# Designing a Minibinder Against a DUF3788 Domain: A Worked Example

## The site and the starting design

A tryptophan on a strand is the most distinctive residue of this site. Large and aromatic, it offers a binder a broad nonpolar surface, while several lysines in the nearby loops call for negative charge. A good partner must answer both demands within a small area.

The target is a bacterial DUF3788 domain-containing protein, and the binder is a minibinder of 89 residues. Every structure and every effect on binding described here is computed by a prediction model; none is measured in a laboratory.

Target sequence: MTEETSESPSRLLNPEPPSEAIVSAWLGKQAYSYWQRLGQWIDEHYPDVFNPEWLYGGKKHGWSLRYKKSKSFCTFVPEKNRFLLVIVFGKSEREKVDALQPNLSKPTQSAYDAAPTYTDGKWLLLEINSLSILKDVELLLSAKRKPKSVRSVF

Starting binder sequence: MENKLANLLIFFLKQGLVSRDDLEDLAWYGEVRFGDSRDEDEVAEYLYRFVKKHGLEKYVSKEEIKELVKEFFENDQSFEDIMEKLEKQ

Here is the predicted structure of the unmutated complex.
């Protein structure tokens, strides 16, 4: 097949890494508020740990914002009007998530259960569209790396 | 330095053995998963999974993939570099 429907306009394909203004306009007000909240939560609970970098994934994946150290922590994926998050869980991290599953909302439980598991990890893709799911993400990320207490910053 | 791994993958693309989407997936998920990790065994297993998925075992062995990964890391190359080469195709 040489011609198909054009690739989805859902991903940012700008020649340069997108500015915050571009991200805000692309995500829309509500999705961008969750983007900002999660970024702030990570900065507060993992101070000086991550230096997020924009990664271009070709026409299919577009621009994504990668949080990593020596290994991946999570990846923010801006789609038109949607904030998607990718988290890859290794074996020991999956054992921790299995123990906390009853504390996750049902949509997050379902997404986690359905996420494919490969030898290199379990690949969770989750749309961040509510405070409930954002709270679930905080728990999931805590299983990947122990956060600092905000009150203990002092 | 020459990126022999990228050259092999582009060879597969030009022979019609894999699609551009397949290689964009490989490079993007590779970068998302591994980032700055230099774990040769994990990356080699990831790449060999791609080889098996597309029936490419007759073109490259697991041992050859391990050697390519070792060179890839020695040359300080990344899945981002593979994506850049793909964009030039």
């Amino acid at each position: 097949m040489t011609e198909e429907t054009s690739e989805s306009p859902s991903r940012l394909l700008n020649p340069e890494p997108p500015s915050e203004a571009i991200v805000s306009a692309w995500l829309g007000k509500q999705a961008y508020s969750y983007w900002q909240r999660l970024g702030q939560w990570i900065d507060e609970h993992y101070p000086d740990v991550f230096n997020p970098e924009w990664l271009y994934g070709g026409k299919k994946h577009g621009w994504s914002l990668r949080y990593k150290k020596s290994k991946s922590f999570c990846t923010f994926v801006p789609e038109k009007n949607r904030f998607l998050l990718v988290i890859v869980f290794g074996k020991s991290e999956r054992e921790k998530v299995d123990a906390l599953q009853p504390n996750l909302s049902k949509p997050t439980q379902s997404a986690y259960d359905a996420a494919p598991t490969y030898t290199d990890g379990k690949w969770l893709l989750l749309e961040i569209n509510s405070l409930s799911i954002l709270k679930d993400v905080e728990l999931l990320l805590s299983a990947k790396r122990k956060p600092k207490s905000v009150r203990s910053v002092f | 330095m020459e990126n022999k791994l990228a050259n092999l993958l582009i060879f597969f693309l030009k022979q019609g053995l894999v699609s551009r989407d397949d290689l964009e997936d490989l490079a993007w998920y590779g970068e998302v998963r591994f980032g700055d990790s230099r774990d040769e065994d994990e990356v080699a297993e990831y790449l060999y999974r791609f080889v098996k998925k597309h029936g490419l075992e007759k073109y490259v062995s697991k041992e050859e993939i391990k050697e390519l990964v070792k060179e890839f890391f020695e040359n300080d190359q990344s899945f981002e570099d593979i994506m850049e080469k793909l964009e030039k195709q």

The tryptophan is the target's W123. Near it lie the target's V88 and D120, while L55, G57, H61, S64 and V77 form another part of the strand surface. The loop lysines include K59, K60, K69 and K71, with K68 on a strand beside them.

In the starting model, most of the binder's contacts come from helix 2. Its W28 covers the patch around L55 and V77, Y29 and R33 reach W123, and D21, E24 and D25 face K60 and its neighbors. The loop after this helix carries F34, D36 and S37, and helices 3 and 5 add contacts at the edges.

Each mutant below is compared with the parent sequence, meaning the best design so far. A replacement is carried forward only if its mutant outperforms that parent.

## 1. F34Y

The replacement puts tyrosine at F34, in the loop after helix 2. The mutant far underperforms the parent sequence in silico, and F34 is retained.

In the parent, the binder's F34 packs against the target's D120. For Y34 the model gives no placement it trusts, so there are no new contacts to interpret. Tyrosine keeps the aromatic ring but adds a polar hydroxyl, and that added polarity may be what this position tolerates poorly.

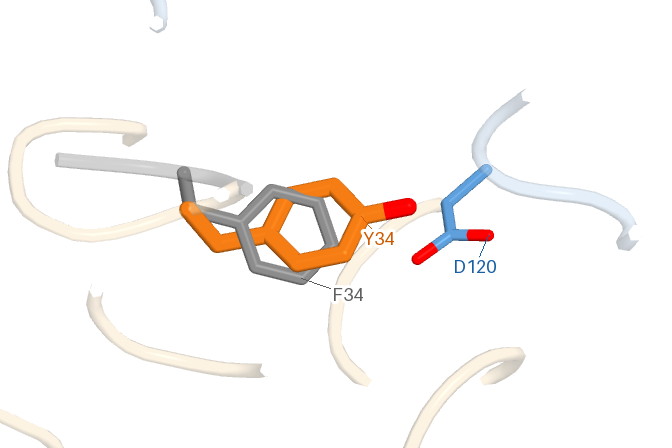
Close-up of F34Y with the target's D120; the old side chain is gray, the new one orange and the target residue blue. Here and below, any dashes link polar atoms that lie close in one sampled model; the text follows the consensus of the predictions, so the two can differ.

## 2. M83L

Here leucine takes the place of methionine at position 83, on helix 5. The mutant outperforms the parent sequence in silico and becomes the new parent.

The binder's M83 rests against the target's G57. L83 keeps that contact and also reaches L55, a nonpolar residue. The likely benefit is a closer match between two nonpolar side chains. Elsewhere, D36 gains a contact with S70 and R49 loses one with Y118.

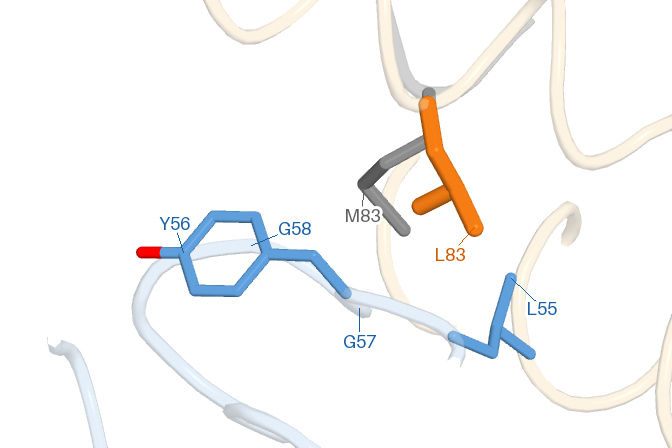
Close-up of M83L with the target's L55, Y56, G57 and G58.

## 3. W28Q

This replacement exchanges the tryptophan in helix 2 for glutamine. The mutant underperforms in silico, so W28 stays in the parent.

The binder's W28 spans the target's L55, G57, H61 and V77, and also hydrogen-bonds to S64. Q28 keeps the hydrogen bond and the contact with H61 but loses the other three. Glutamine is smaller and polar, so the probable cost is lost nonpolar coverage, which the surviving hydrogen bond does not offset in the prediction.

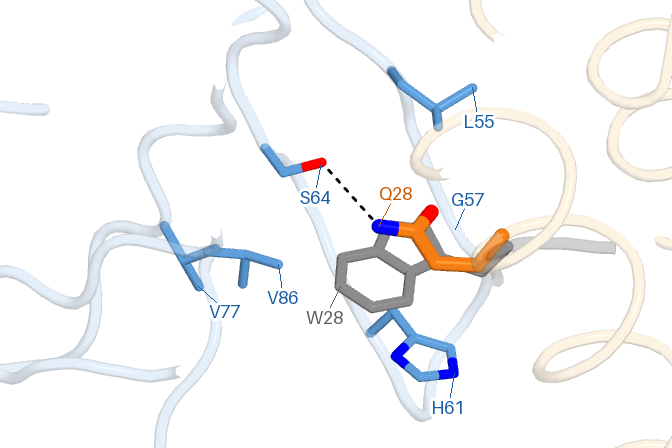
Close-up of W28Q with the target's L55, G57, H61, S64, V77 and V86.

## 4. E80Q

Glutamine replaces glutamate at position 80, on helix 5. In silico, the mutant performs about the same as the parent sequence, and E80 is kept.

Both side chains pack against the target's L55. The replacement removes a negative charge while nearly preserving size, and the parent model shows no salt bridge from E80 that could be lost. That fits the level result. The binder's R33 does lose its salt bridge with D120, without a clear penalty.

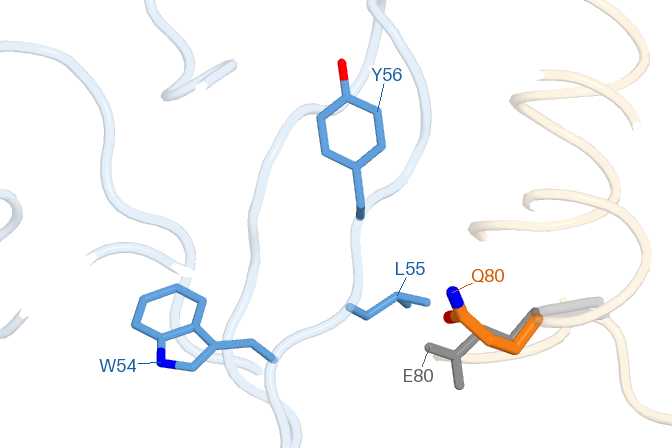
Close-up of E80Q with the target's W54, L55 and Y56.

## 5. D21Q

At D21, near the start of helix 2, aspartate gives way to glutamine. The mutant falls short of its parent, underperforming in silico, and D21 remains.

The binder's D21 packs against the target's K60, whereas Q21 has no lasting contact with the target. Aspartate's negative charge suits a lysine, and neutral glutamine cannot supply it. Loss of that attraction is a reasonable inference for the weaker prediction.

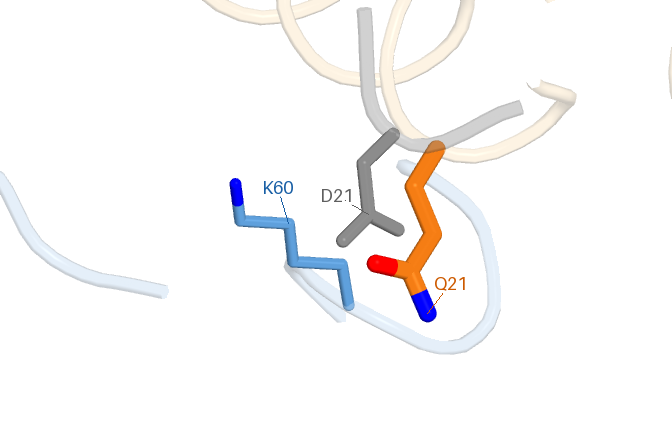
Close-up of D21Q with the target's K60.

## 6. S37E

Glutamate replaces serine at position 37, in the loop after helix 2. This mutant outperforms the parent sequence in silico, and E37 is carried forward together with L83.

The binder's S37 pairs with the target's S70 through a hydrogen bond between backbones. E37 preserves that bond and adds side-chain packing on S70. Its negative charge may also suit a loop that contains K69 and K71, although the model shows no salt bridge from E37. The neighboring D36 gains a backbone hydrogen bond with K69, while R33 loses its salt bridge with D120.

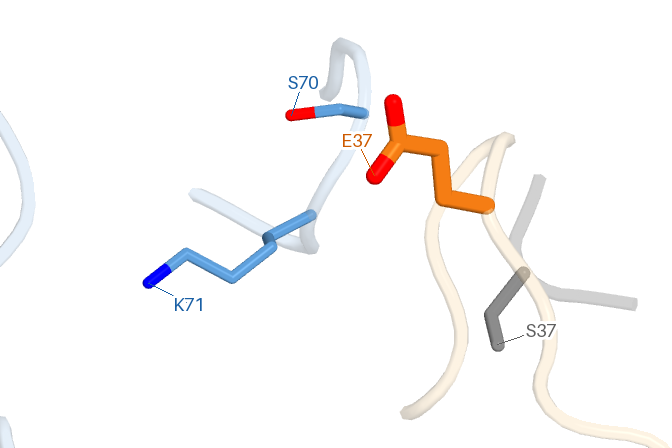
Close-up of S37E with the target's S70 and K71.

## 7. F34A

Position 34 now receives alanine in place of phenylalanine. The mutant far underperforms the parent sequence in silico, so F34 is retained.

In this parent, the binder's F34 makes only slight contact with the target's K68, and A34 makes only slight contact with S72. These direct contacts are too weak to explain so large a drop. Alanine does remove the whole aromatic ring, and around it D36 loses its salt bridge with K68 and E31 loses its contact with L55. F34 may therefore matter for more than what it touches.

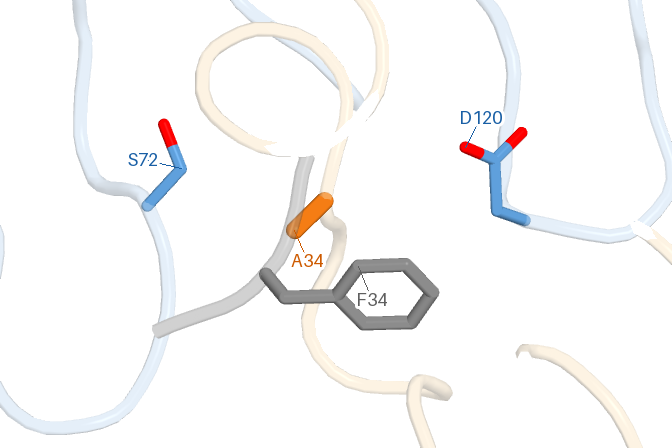
Close-up of F34A with the target's S72 and D120.

## 8. E45K

Lysine replaces glutamate at position 45, on helix 3, reversing the charge. The mutant is level with the parent sequence in silico, and E45 stays.

The binder's E45 only grazes the target's T119, and K45 has no steady contact at all. With so little at stake, a charge reversal would be expected to matter little. D36 loses its contacts with K69 and its backbone hydrogen bond with S70, but these shifts bring no clear change in the outcome.

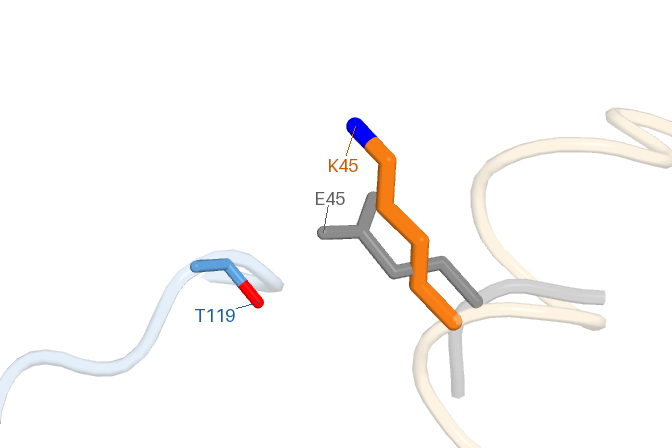
Close-up of E45K with the target's T119.

## 9. Y29M

Methionine replaces tyrosine at position 29, in helix 2. The mutant outperforms its parent in silico, and M29 joins L83 and E37 in the parent sequence.

The binder's Y29 touches the target's H61 and W123, while M29 keeps only the contact with W123. The better prediction thus comes despite a lost contact. A plausible reason is that methionine, nonpolar and without a hydroxyl, suits the tryptophan's surface better.

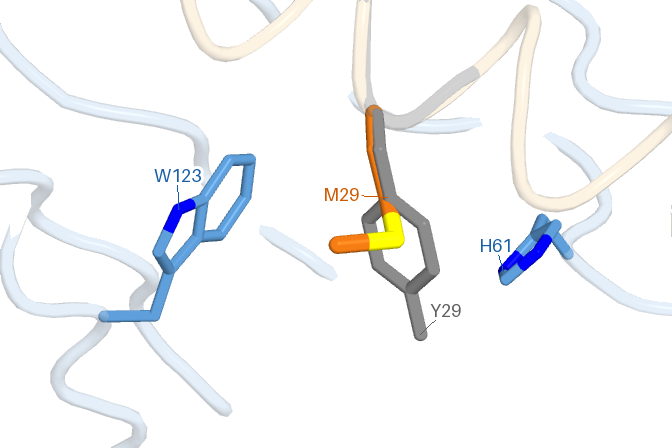
Close-up of Y29M with the target's H61 and W123.

## 10. M29R

The same position now exchanges its methionine for arginine. This mutant underperforms the parent sequence in silico, and M29 is kept.

Both the binder's M29 and its replacement, R29, pack against the target's W123, so that contact alone cannot account for the difference. Arginine brings a positive charge to a place where a nonpolar side chain was sufficient, and this is the likeliest drawback. V32 also loses its contact with T75.

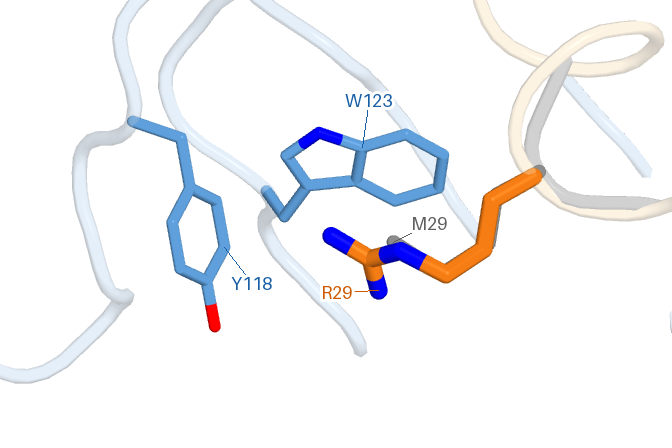
Close-up of M29R with the target's Y118 and W123.

## 11. R49E

Glutamate replaces arginine at position 49, on helix 3. The mutant matches the parent sequence in silico, without a clear gain or loss, and R49 stays.

The binder's R49 packs on the target's Y118 and forms a salt bridge with D120. E49 gives up both and merely brushes T119. Because glutamate shares D120's negative charge, a penalty might be expected, yet none appears. The contacts do not explain why.

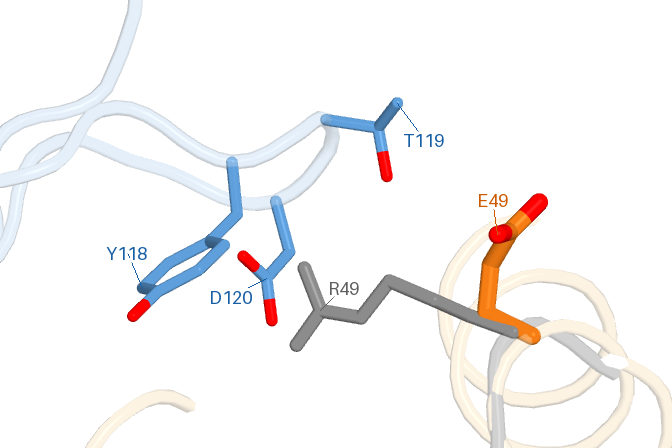
Close-up of R49E with the target's Y118, T119 and D120.

## 12. E24Y

Tyrosine replaces glutamate at position 24, in helix 2. The mutant far underperforms the parent sequence in silico, so E24 is retained.

The binder's E24 packs on the target's G58, and its side chain hydrogen-bonds to the backbone of K59 and K60. Y24 instead packs on Y56, G57 and G58, but those hydrogen bonds disappear, as does D21's contact with K60. More packing does not rescue the mutant. The probable cost is the loss of a compact, negatively charged side chain beside two lysines.

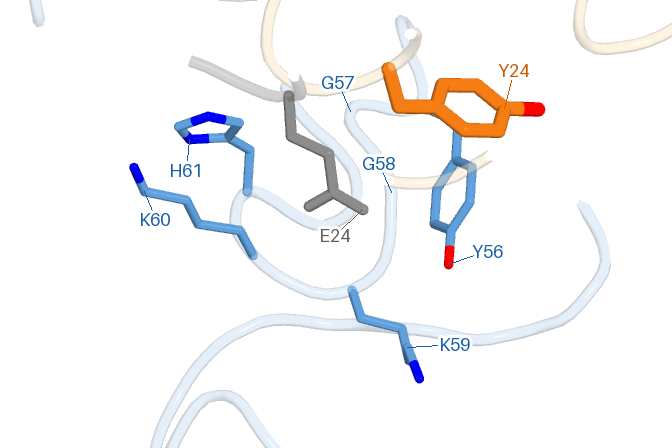
Close-up of E24Y with the target's Y56, G57, G58, K59, K60 and H61.

## 13. R33V

Valine replaces arginine at position 33, in helix 2. The mutant outperforms the parent sequence in silico, and V33 is carried forward alongside L83, E37 and M29.

The binder's R33 packs on the target's D120 and W123, and its side chain hydrogen-bonds to the backbone of D120. V33 gives up that hydrogen bond, keeps both packing contacts and adds V88. A nonpolar side chain plausibly suits V88 and W123 better. Nearby, F34 regains contact with D120, and Y46 now reaches W123.

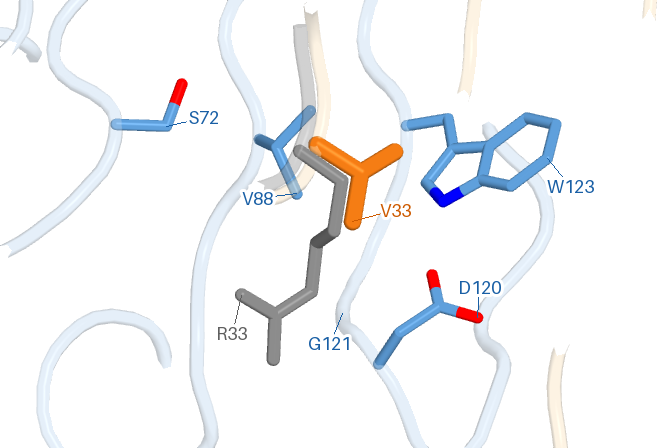
Close-up of R33V with the target's S72, V88, D120, G121 and W123.

## 14. E31M

Methionine replaces glutamate at position 31, in helix 2. The mutant far underperforms the parent sequence in silico, and E31 stays.

The binder's E31 packs on the target's L55 and forms a salt bridge with R66. M31 loses both, keeping only a hydrogen bond from its backbone to R66. Methionine has no charge to pair with the arginine, which is the likeliest reason for the drop. W28 also loses its contact with L55.

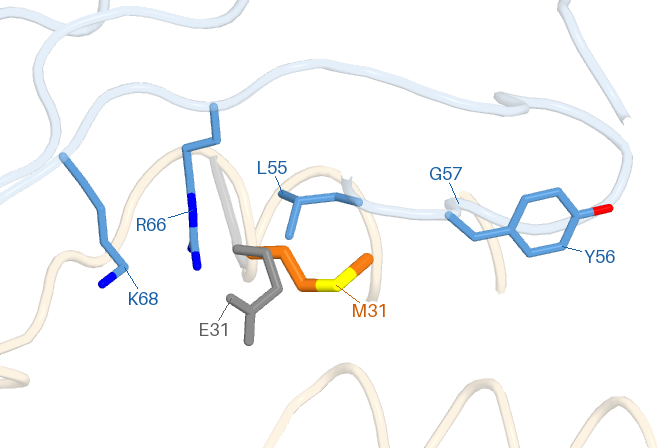
Close-up of E31M with the target's L55, Y56, G57, R66 and K68.

## 15. R49F

Position 49 receives phenylalanine in place of arginine. The mutant underperforms the parent sequence in silico, leaving R49 in place.

The binder's R49 again packs on the target's Y118 and pairs with D120, while F49 finds no steady contact. A large nonpolar side chain without a partner is a plausible liability. Losing the salt bridge alone is a less secure explanation, since R49E also lost it and held level, though in an earlier parent.

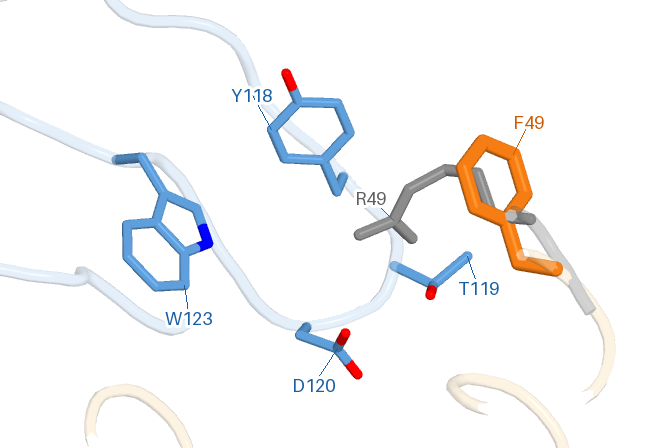
Close-up of R49F with the target's Y118, T119, D120 and W123.

## 16. M29R

Arginine replaces M29 once more, now in the parent that carries V33. The mutant again underperforms in silico, and M29 remains.

As before, the binder's M29 and R29 both pack on the target's W123. W28 loses V77, and V32 loses T75 and V86, all nonpolar neighbors. The repeated result supports the inference that a positive charge is unwelcome here, even with valine at position 33.

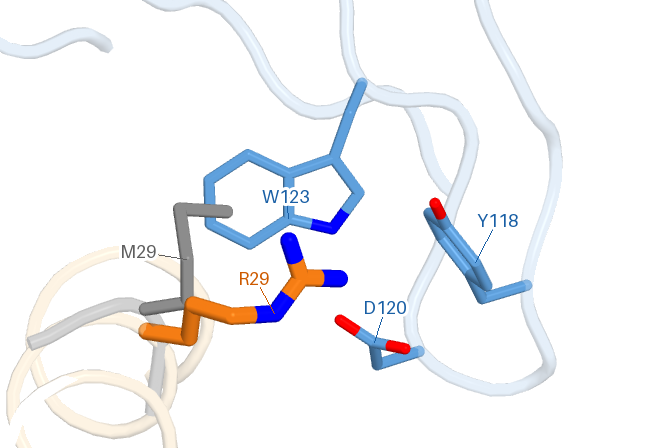
Close-up of M29R, in the parent carrying V33, with the target's Y118, D120 and W123.

## The final sequence

The best design overall is the mutant from trial 13, which combines M83L, S37E, Y29M and R33V. It far outperforms the starting design in silico, and its predicted interface is confident.

Final binder sequence: MENKLANLLIFFLKQGLVSRDDLEDLAWMGEVVFGDERDEDEVAEYLYRFVKKHGLEKYVSKEEIKELVKEFFENDQSFEDILEKLEKQ

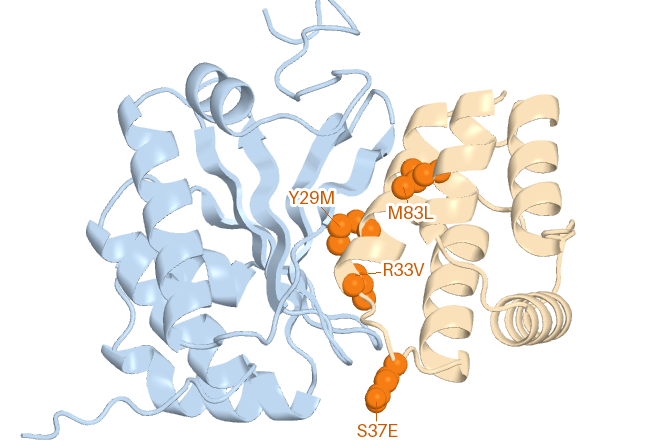
The whole final complex, with the target pale blue, the binder pale orange and the side chains that differ from the start shown as orange spheres.

## What this target wants from a binder

The predictions favor a helix that is nonpolar where it meets W123 and negatively charged where it meets the lysines. At position 29, methionine is preferred to both tyrosine and arginine. At position 33, valine is preferred to arginine, even at the cost of a hydrogen bond. Position 28 favors the broad coverage of tryptophan over glutamine.

Around that nonpolar center, the acids matter. D21 and E24 serve the stretch around K59 and K60, and E31 pairs with R66. Each performs worse when replaced by the neutral residue tried there, with the largest drops at E24 and E31. D25 and D36 form salt bridges with K60 and K68 in the final model, but neither was varied, so their importance is untested.

In the loop, position 34 favors phenylalanine: both tyrosine and alanine are strongly disfavored, although the direct contacts do not fully show why. Position 37 favors glutamate over serine. On helix 5, leucine at position 83 is preferred to methionine, while position 80 accepts glutamate or glutamine about equally.

Helix 3 is more permissive. Position 45 tolerates a reversed charge, and position 49 accepts arginine or glutamate but not, in the predictions, phenylalanine. Those two results at position 49 come from different parents, so the comparison is tentative.

The main things to avoid are a positive charge at position 29, neutral replacements for the acids facing K60 and R66, and the assumption that more contacts mean a better binder. E24Y gains packing and fares far worse; Y29M loses a contact and fares better. What the predictions reward is chemistry matched to each neighbor.